The target is a glutaredoxin domain-containing protein. The site bound by this antibody Fv in the model spans a strand, the helix after it, the long C-terminal loop and a neighbouring loop.

Target sequence: MKAVVYSKDACPFCVKAINLLNEKNADIEIIKIGVDISKEDMVARIQEQAGVEVQTVPQIFLDEVYIGGFTDLDAYFDKEGALSIDLSDMTL

Starting Fv: VH: EVQLVQSGAEVKKPGASVKVSCKASGYTFTRYSIHWVRQAPGQGLEWIGGISLKYDATIYRRKFQGRVTMTADTSTSTVYMELSSLRSEDTAVYYCARGYFNYFDYWGQGTLVTVSS VL: DVQVTQSPSSLSASVGDRVTITCRSSQSNNYGYFGDRFSWYLHKPGKAPQLLIYEASTRASGVPDRFSGSGSGTDFTLTISSLQPEDFATYYCMQVSQSSATFGQGTKVEIK

The predicted pose of the binder on its target:
């Protein structure tokens, strides 16, 4: 299972997403905002790929399928007990 | 049987704080989120925020950011919501509800908080 | 911020009537892997709210099949096919967005 994670430094939910994906033995590619891609280019790319205007990191794809943020990733593996609201950690 | 039991009614003066409790039973407490929703007199339902023990995280509606704090005590399976700097418009019935991903499946009985000078 | 407009704000109906309540959101709540993040609740004064429909169209456990949800994207509908005496209540839709949950303003269903 190949994962792509859009991330940034000082992002607790980015860390949680990566830890969860490691627990699932995913092959993880990390794309850092401000290093590998601009925020604007991430937003545009995800809008083009998934038709969704995103405002937060992390943003996660599994095998090229857009999953969402951390809470969506956790719900993908265990819907029972997932937090009902997406968490926001994106900064300009 | 899932149950959420809330603390009793409170009367407060403007500028004070209130702390409402929500004791959960009948399920694995640490697997679910708890959210708080209020209803002011003559008004609809308004989401305040939520706490997840699974994620060790809170999320608050923007208008309450800075005035609300949600905490939990796993030894008693209880979630607390503290709302500070109370105003008369904070008079409402406050509900806790269990979050299941993107909906609220079980609700507490409600706690009336009255803020009057 | 997401706005959720619910209509009508109130209606009068008789037992046996078909009732339709609509909600419109200012933006879609359909994300990637998961579908519509939209639910319906029933609320009577002095009682806790009760979940009726989740994920736009799925009835919650124990909810009678006279309640149905439909719609997608920005437009959602709750239908009560044959109103019963216990159905006189206020109904709320709710949309979950990226960082918040937003309720419609409510529809009060009153006995005619």
């Amino acid at each position: 299972m190949k994962a792509v994670v859009y991330s940034k430094d000082a992002c607790p939910f980015c860390v949680k997403a990566i830890n969860l994906l490691n627990e699932k033995n995913a092959d993880i590619e990390i794309i850092k905002i401000g290093v590998d891609i601009s925020k604007e280019d991430m937003v545009a790319r995800i809008q083009e790929q998934a038709g969704v205007e995103v405002q937060t990191v992390p943003q996660i794809f599994l095998d090229e399928v857009y999953i969402g943020g951390f809470t969506d990733l956790d719900a993908y593996f265990d819907k029972e007990g997932a937090l009902s609201i997406d968490l926001s950690d994106m900064t300009l | 049987e899932v149950q959420l039991v809330q603390s009793g009614a409170e009367v407060k003066k403007p500028g004070a704080s209130v702390k409402v409790s929500c004791k959960a039973s009948g399920y694995t407490f640490t697997r679910y989120s708890i959210h708080w929703v209020r209803q002011a007199p003559g008004q609809g339902l308004e989401w305040i925020g939520g706490i997840s023990l699974k994620y060790d995280a809170t999320i608050y509606r923007r208008k309450f950011q800075g005035r609300v704090t949600m905490t939990a005590d796993t030894s008693t399976s209880t979630v607390y919501m503290e709302l500070s700097s109370l105003r008369s418009e904070d008079t409402a019935v406050y509900y806790c509800a269990r979050g299941y991903f993107n909906y609220f499946d079980y609700w507490g009985q409600g706690t009336l908080v009255t803020v009057s000078s | 911020d997401v706005q959720v407009t619910q209509s009508p704000s109130s209606l009068s109906a008789s037992v046996g009537d078909r009732v339709t309540i609509t909600c419109r959101s200012s933006q879609s709540n359909n994300y990637g892997y998961f579908g519509d993040r939209f639910s319906w609740y029933l609320h009577k004064p002095g009682k806790a709210p009760q979940l009726l429909i989740y994920e736009a169209s799925t009835r919650a456990s124990g909810v009678p099949d006279r309640f149905s949800g439909s719609g997608s994207g920005t437009d959602f509908t709750l239908t009560i096919s044959s109103l019963q005496p216990e159905d006189f209540a206020t109904y709320y839709c709710m949309q979950v967005s990226q960082s918040s949950a937003t309720f419609g303003q409510g529809t009060k269903v009153e006995i005619k």

All structures and binding changes here came from a computational model that scored predicted interfaces, and none was measured. Numbering runs sequentially along each chain. Antibody residues are labelled heavy-chain or light-chain, and unlabelled residues belong to the target. Each step was compared with the parent sequence, meaning the best design up to that point.

Step 1, light-chain Y33L, was predicted to be neutral and was not kept. The tyrosine in CDR-L1 had rested against Ile67 and Tyr76, while leucine reached only Tyr76, and light-chain Phe34 lost contact with Asp72. These losses apparently cost little.

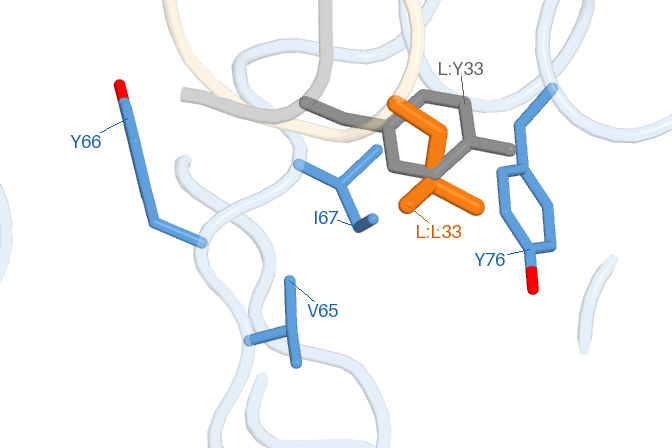
Light-chain Y33L is shown with the old side chain in gray, the new one in orange, and target Val65, Tyr66, Ile67 and Tyr76 in blue. Here and below, any dashes link polar atoms that lie close in one sampled model; the discussion ignores those that don't recur across predictions.

Step 2 combined heavy-chain Y32H, Y55H and I59V and scored level with the parent sequence, which stayed in place. Heavy-chain His32 kept the hydrogen bond to Glu80 but let go of Gly81. Heavy-chain His55 kept the bond to Asp74 while trading Phe13, Thr71 and Leu83 for Leu87, and heavy-chain Val59 still met Ile85 and Leu87. Preserving the hydrogen bonds may have made the smaller rings tolerable.

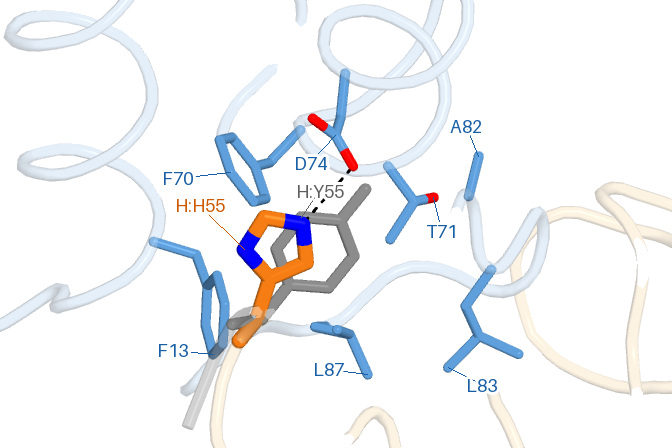
Heavy-chain Y55H is shown with target Phe13, Phe70, Thr71, Asp74, Leu83 and Leu87.

Step 3, heavy-chain F101V with light-chain N30D and G32I, scored far below the parent sequence and was dropped. Heavy-chain Phe101 in CDR-H3 had lain against Ala75 and Lys79, its backbone bonded to Ala82 and Ser84. Light-chain Asn30 had no consistent partner, and light-chain Gly32 only grazed Tyr66. The variant could not be placed reliably on the target, so its contacts were unknown, and no single substitution could be blamed.

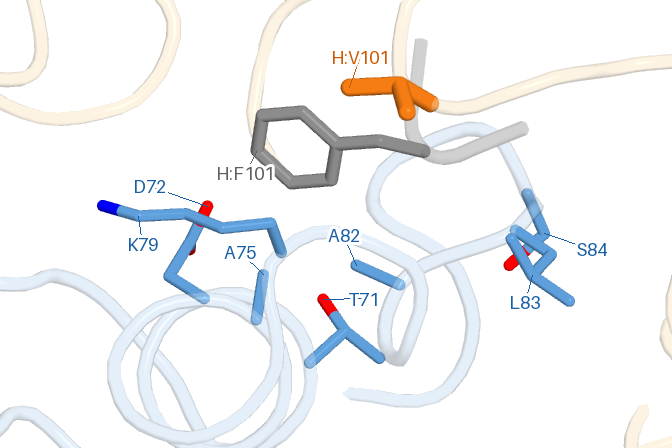
Heavy-chain F101V is shown with target Asp72, Ala75, Lys79, Ala82 and Ser84.

Step 4, heavy-chain F101Y, outperformed the parent sequence in silico and replaced it. Tyrosine retained the phenylalanine's packing and backbone bonds, added packing against Ala82, Leu83 and Ser84, and hydrogen-bonded to Asp72. Offering a hydroxyl to that carboxylate probably outweighed the contacts lost between heavy-chain Ser52 and Leu83 and between heavy-chain Ala57 and Phe13.

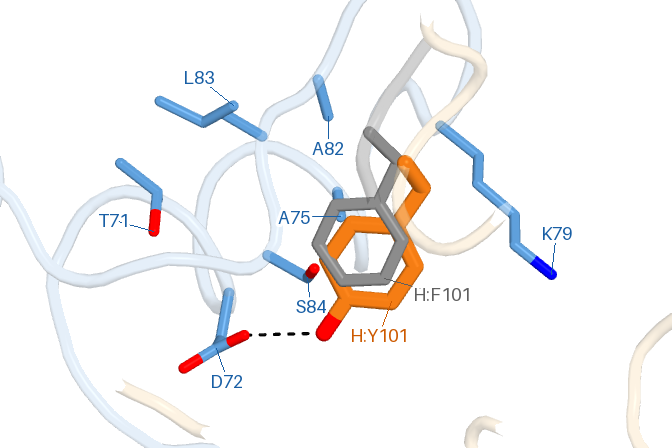
Heavy-chain F101Y is shown with target Asp72, Ala75, Lys79, Ala82, Leu83 and Ser84.

Step 5, light-chain N29F, left the modelled interaction about as strong and was not adopted. Neither residue engaged the target steadily from this CDR-L1 position, and light-chain Gln98 lost a hydrogen bond to Tyr66 without evident penalty.

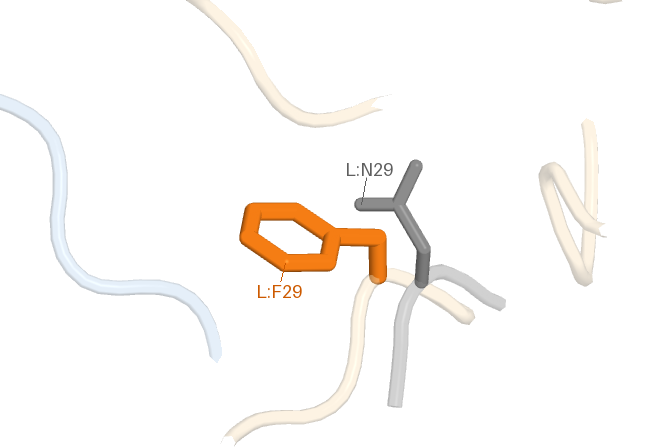
Light-chain N29F is shown, with no target residue near enough to draw.

Step 6, light-chain Y33M, was expected to hurt and was set aside. The tyrosine had paired its backbone with Tyr66 and leaned on Ile67 and Tyr76, whereas methionine met Tyr76 and Lys79. The antibody shifted, gaining some contacts but losing those of heavy-chain Arg31 with Asp78 and heavy-chain Tyr32 with Glu80. Since leucine had been tolerated earlier, the shift seemed a likelier cause than the missing ring alone.

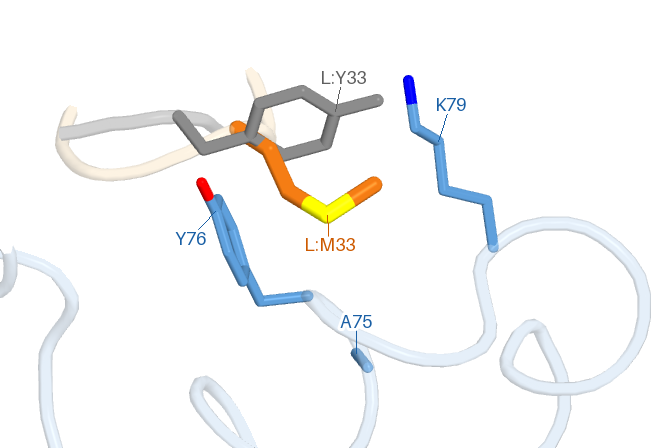
Light-chain Y33M is shown with target Ala75, Tyr76 and Lys79, the old binder overlaid on the new pose.

Step 7 made light-chain N29F, S97G and S99V together, and the modelled interaction got stronger, so all three were carried forward. The previously unengaged light-chain position 29 now reached Val52. In CDR-L3, light-chain Gly97 gave up glancing contacts with Ser84 and Ile85, while light-chain Val99 settled against Gln55 where serine had only brushed Ile85. Light-chain Gly32 also gained a backbone bond to Tyr66. Added nonpolar packing may have helped, though this step could not apportion the credit.

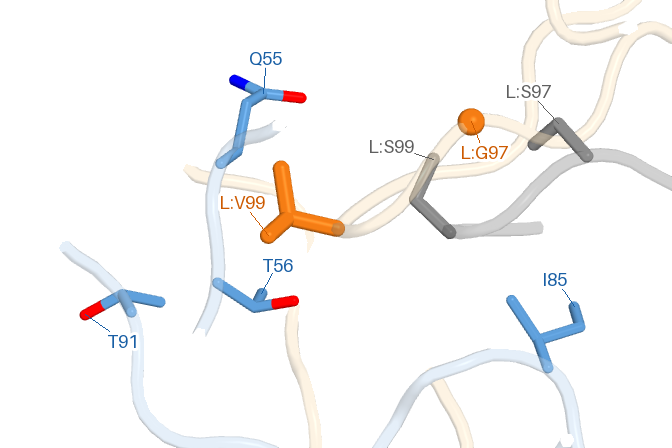
Light-chain S99V and S97G are shown with target Gln55, Thr56, Ile85 and Thr91.

Step 8, heavy-chain I59L, was predicted to be beneficial and joined the parent sequence. This CDR-H2 side chain switched from Leu87 to Ile85, while heavy-chain Tyr101 regained Ala82 and light-chain Arg37 reached Ser84. Leucine's different branching may have suited this hydrophobic stretch, although the contacts alone did not make the advantage obvious.

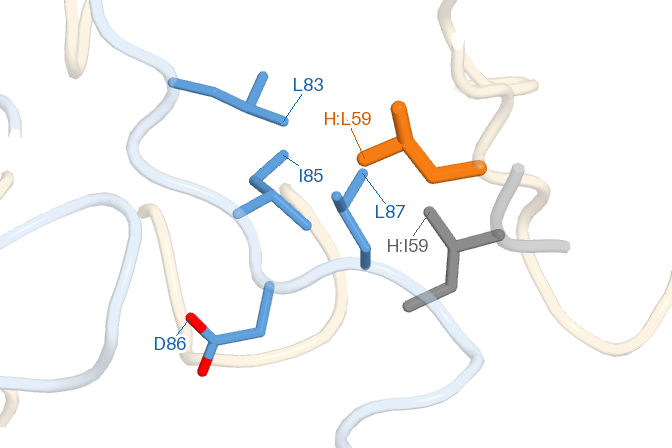
Heavy-chain I59L is shown with target Leu83, Ile85, Asp86 and Leu87.

Step 9, light-chain Q98N, underperformed in silico and was discarded. Glutamine had touched Val54 and hydrogen-bonded to Tyr66 and the backbones of Gln55 and Asp86. The shorter asparagine kept all but the Tyr66 bond and added bonds to Thr56 and Asp86. Reach may have mattered, but losing the Tyr66 bond had been harmless in step 5, so that explanation was incomplete.

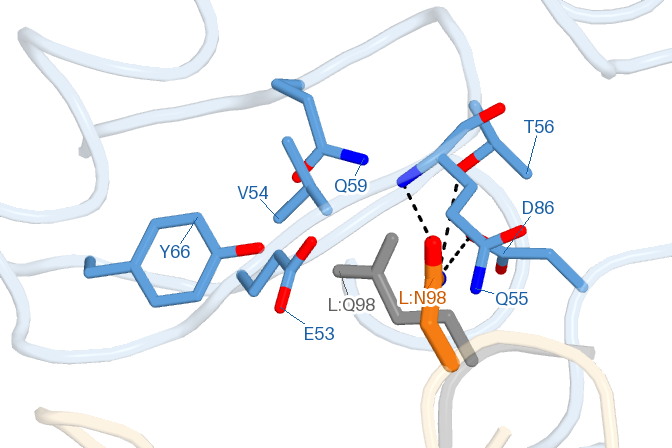
Light-chain Q98N is shown with target Val54, Gln55, Thr56, Tyr66 and Asp86.

With step 10, heavy-chain N102Y, the modelled interaction got much weaker, and the parent sequence stood. The CDR-H3 asparagine had merely skimmed Ser84. Tyrosine bonded to Asp72 and pressed on Leu83, but heavy-chain Tyr32 lost Glu80 and Gly81 and met Ala82 instead. The extra bulk probably disturbed the neighbouring loop's fit.

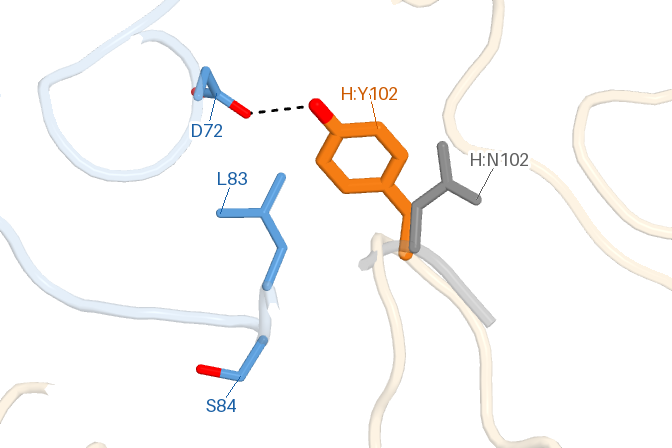
Heavy-chain N102Y is shown with target Asp72, Leu83 and Ser84.

Step 11, heavy-chain H35F with light-chain Y31K and F34Y, was predicted to be strongly deleterious and was rejected. Heavy-chain Phe35 firmed up faint contacts with Leu83 and Ile85. Light-chain Lys31 lost Val52 but formed salt bridges with Asp72 and Asp86, and light-chain Tyr34 exchanged packing on Tyr76 for bonds to the helix backbone. Burying charged and polar groups costs them their hydration, which may have outweighed the new bonds, but the substitutions were not tested separately.

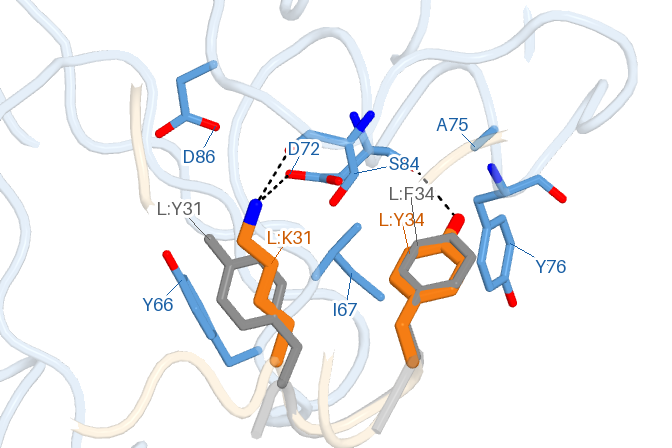
Light-chain Y31K and F34Y are shown with target Tyr66, Asp72, Ala75, Tyr76 and Asp86.

Step 12, light-chain V99E, scored far below the parent sequence and was not kept. Valine had sat lightly among Gln55, Thr56, Ile85 and Thr91. Glutamate lay against Thr56, while heavy-chain Arg31 and heavy-chain Tyr32 lost their bonds to Glu80. A carboxylate may have been unwelcome beside the target's acidic tail.

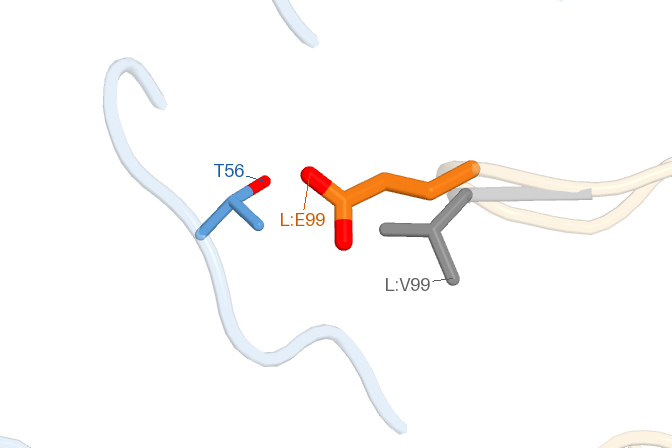
Light-chain V99E is shown with target Thr56, the old binder overlaid on the new pose.

Step 13, light-chain V99R, was expected to hurt greatly, so valine stayed. Arginine replaced the light contacts with a hydrogen bond to the Asp86 backbone, and light-chain Arg37 lost its salt bridge to Asp72. With both charges disfavored, repulsion alone could not account for this position.

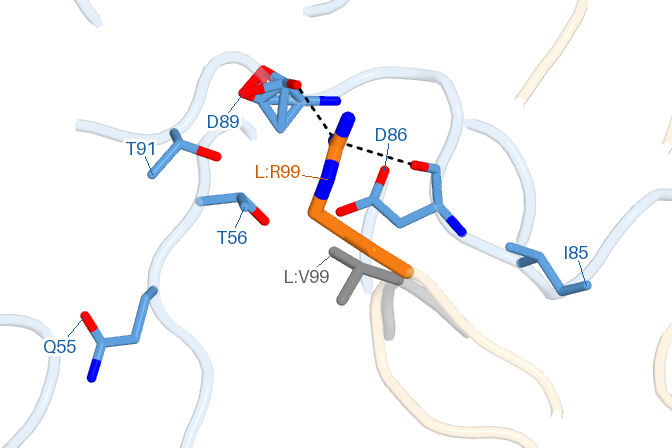
Light-chain V99R is shown with target Gln55, Thr56, Ile85, Asp86, Asp89 and Thr91.

Step 14, light-chain V99S, underperformed by a wide margin in silico and was dropped. Serine touched Asp89 instead of valine's neighbours, and light-chain Gln98 switched its hydrogen bond from Tyr66 to Thr56. This reversal isolated one part of step 7 and showed that valine mattered to the prediction in this background. A compact nonpolar group seemed preferred, though its faint contacts hardly explained so large an effect.

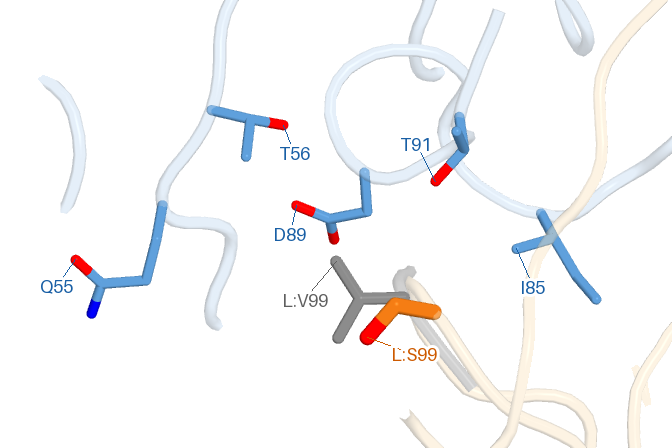
Light-chain V99S is shown with target Gln55, Thr56, Ile85, Asp89 and Thr91.

Step 15, heavy-chain Y101L, scored below the parent sequence and was not adopted. Of the tyrosine's contacts, only a backbone bond to Ser84 survived, and heavy-chain Tyr32 also lost Glu80 and Gly81. Leucine presumably could replace neither the ring's broad packing nor the hydroxyl's bond to Asp72.

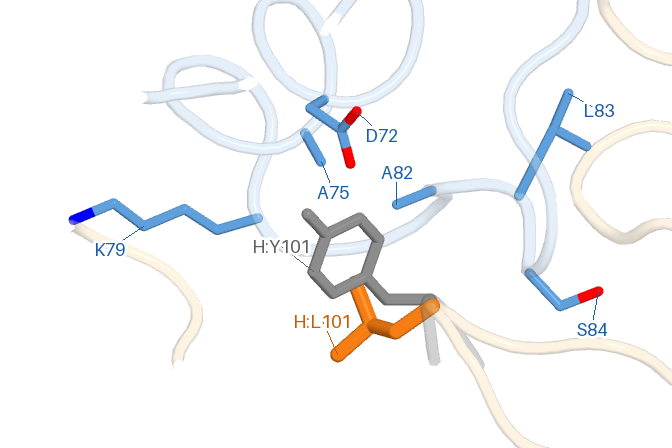
Heavy-chain Y101L is shown with target Asp72, Ala75, Lys79, Ala82, Leu83 and Ser84.

The best design was therefore the one from step 8, carrying heavy-chain I59L and F101Y and light-chain N29F, S97G and S99V. It scored far above the start, with a confidently predicted interface.

Final Fv: VH: EVQLVQSGAEVKKPGASVKVSCKASGYTFTRYSIHWVRQAPGQGLEWIGGISLKYDATLYRRKFQGRVTMTADTSTSTVYMELSSLRSEDTAVYYCARGYYNYFDYWGQGTLVTVSS VL: DVQVTQSPSSLSASVGDRVTITCRSSQSFNYGYFGDRFSWYLHKPGKAPQLLIYEASTRASGVPDRFSGSGSGTDFTLTISSLQPEDFATYYCMQVGQVSATFGQGTKVEIK

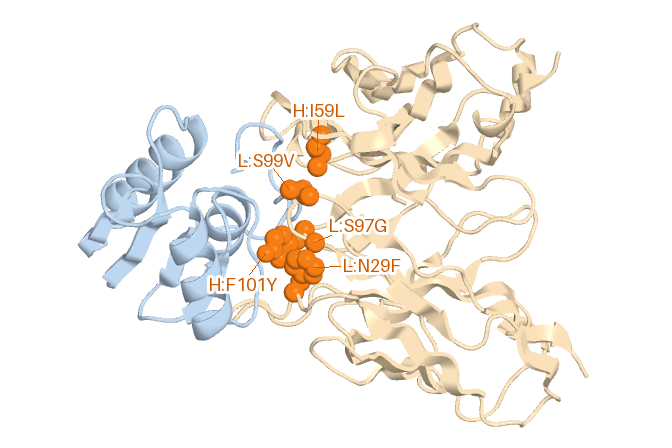
The whole final complex is shown with the target in pale blue, the binder in pale orange, and side chains that differ from the start as orange spheres.

Against this target, the predictions favored a tyrosine at heavy-chain 101, bridging the helix and the C-terminal loop while bonding to Asp72. They also favored leucine at heavy-chain 59 beside Ile85, glutamine over asparagine at light-chain 98, and valine at light-chain 99. Around these, CDR-L1 aromatics covered Val52, Tyr66, Ile67 and Tyr76, and hydrogen-bonding rings at heavy-chain 32 and 55 met Glu80 and Asp74. Heavy-chain Arg31, heavy-chain Lys54 and light-chain Arg37 paired with the target's acids, and light-chain Glu55 paired with Lys79.

The predictions disfavored polar or charged residues at light-chain 99, methionine at light-chain 33, an aliphatic residue at heavy-chain 101 and a bulky ring at heavy-chain 102. Several weaker-scoring variants gained hydrogen bonds or salt bridges while losing established contacts, often at Glu80, so the model tended to favor new interactions that left the surrounding interface largely intact.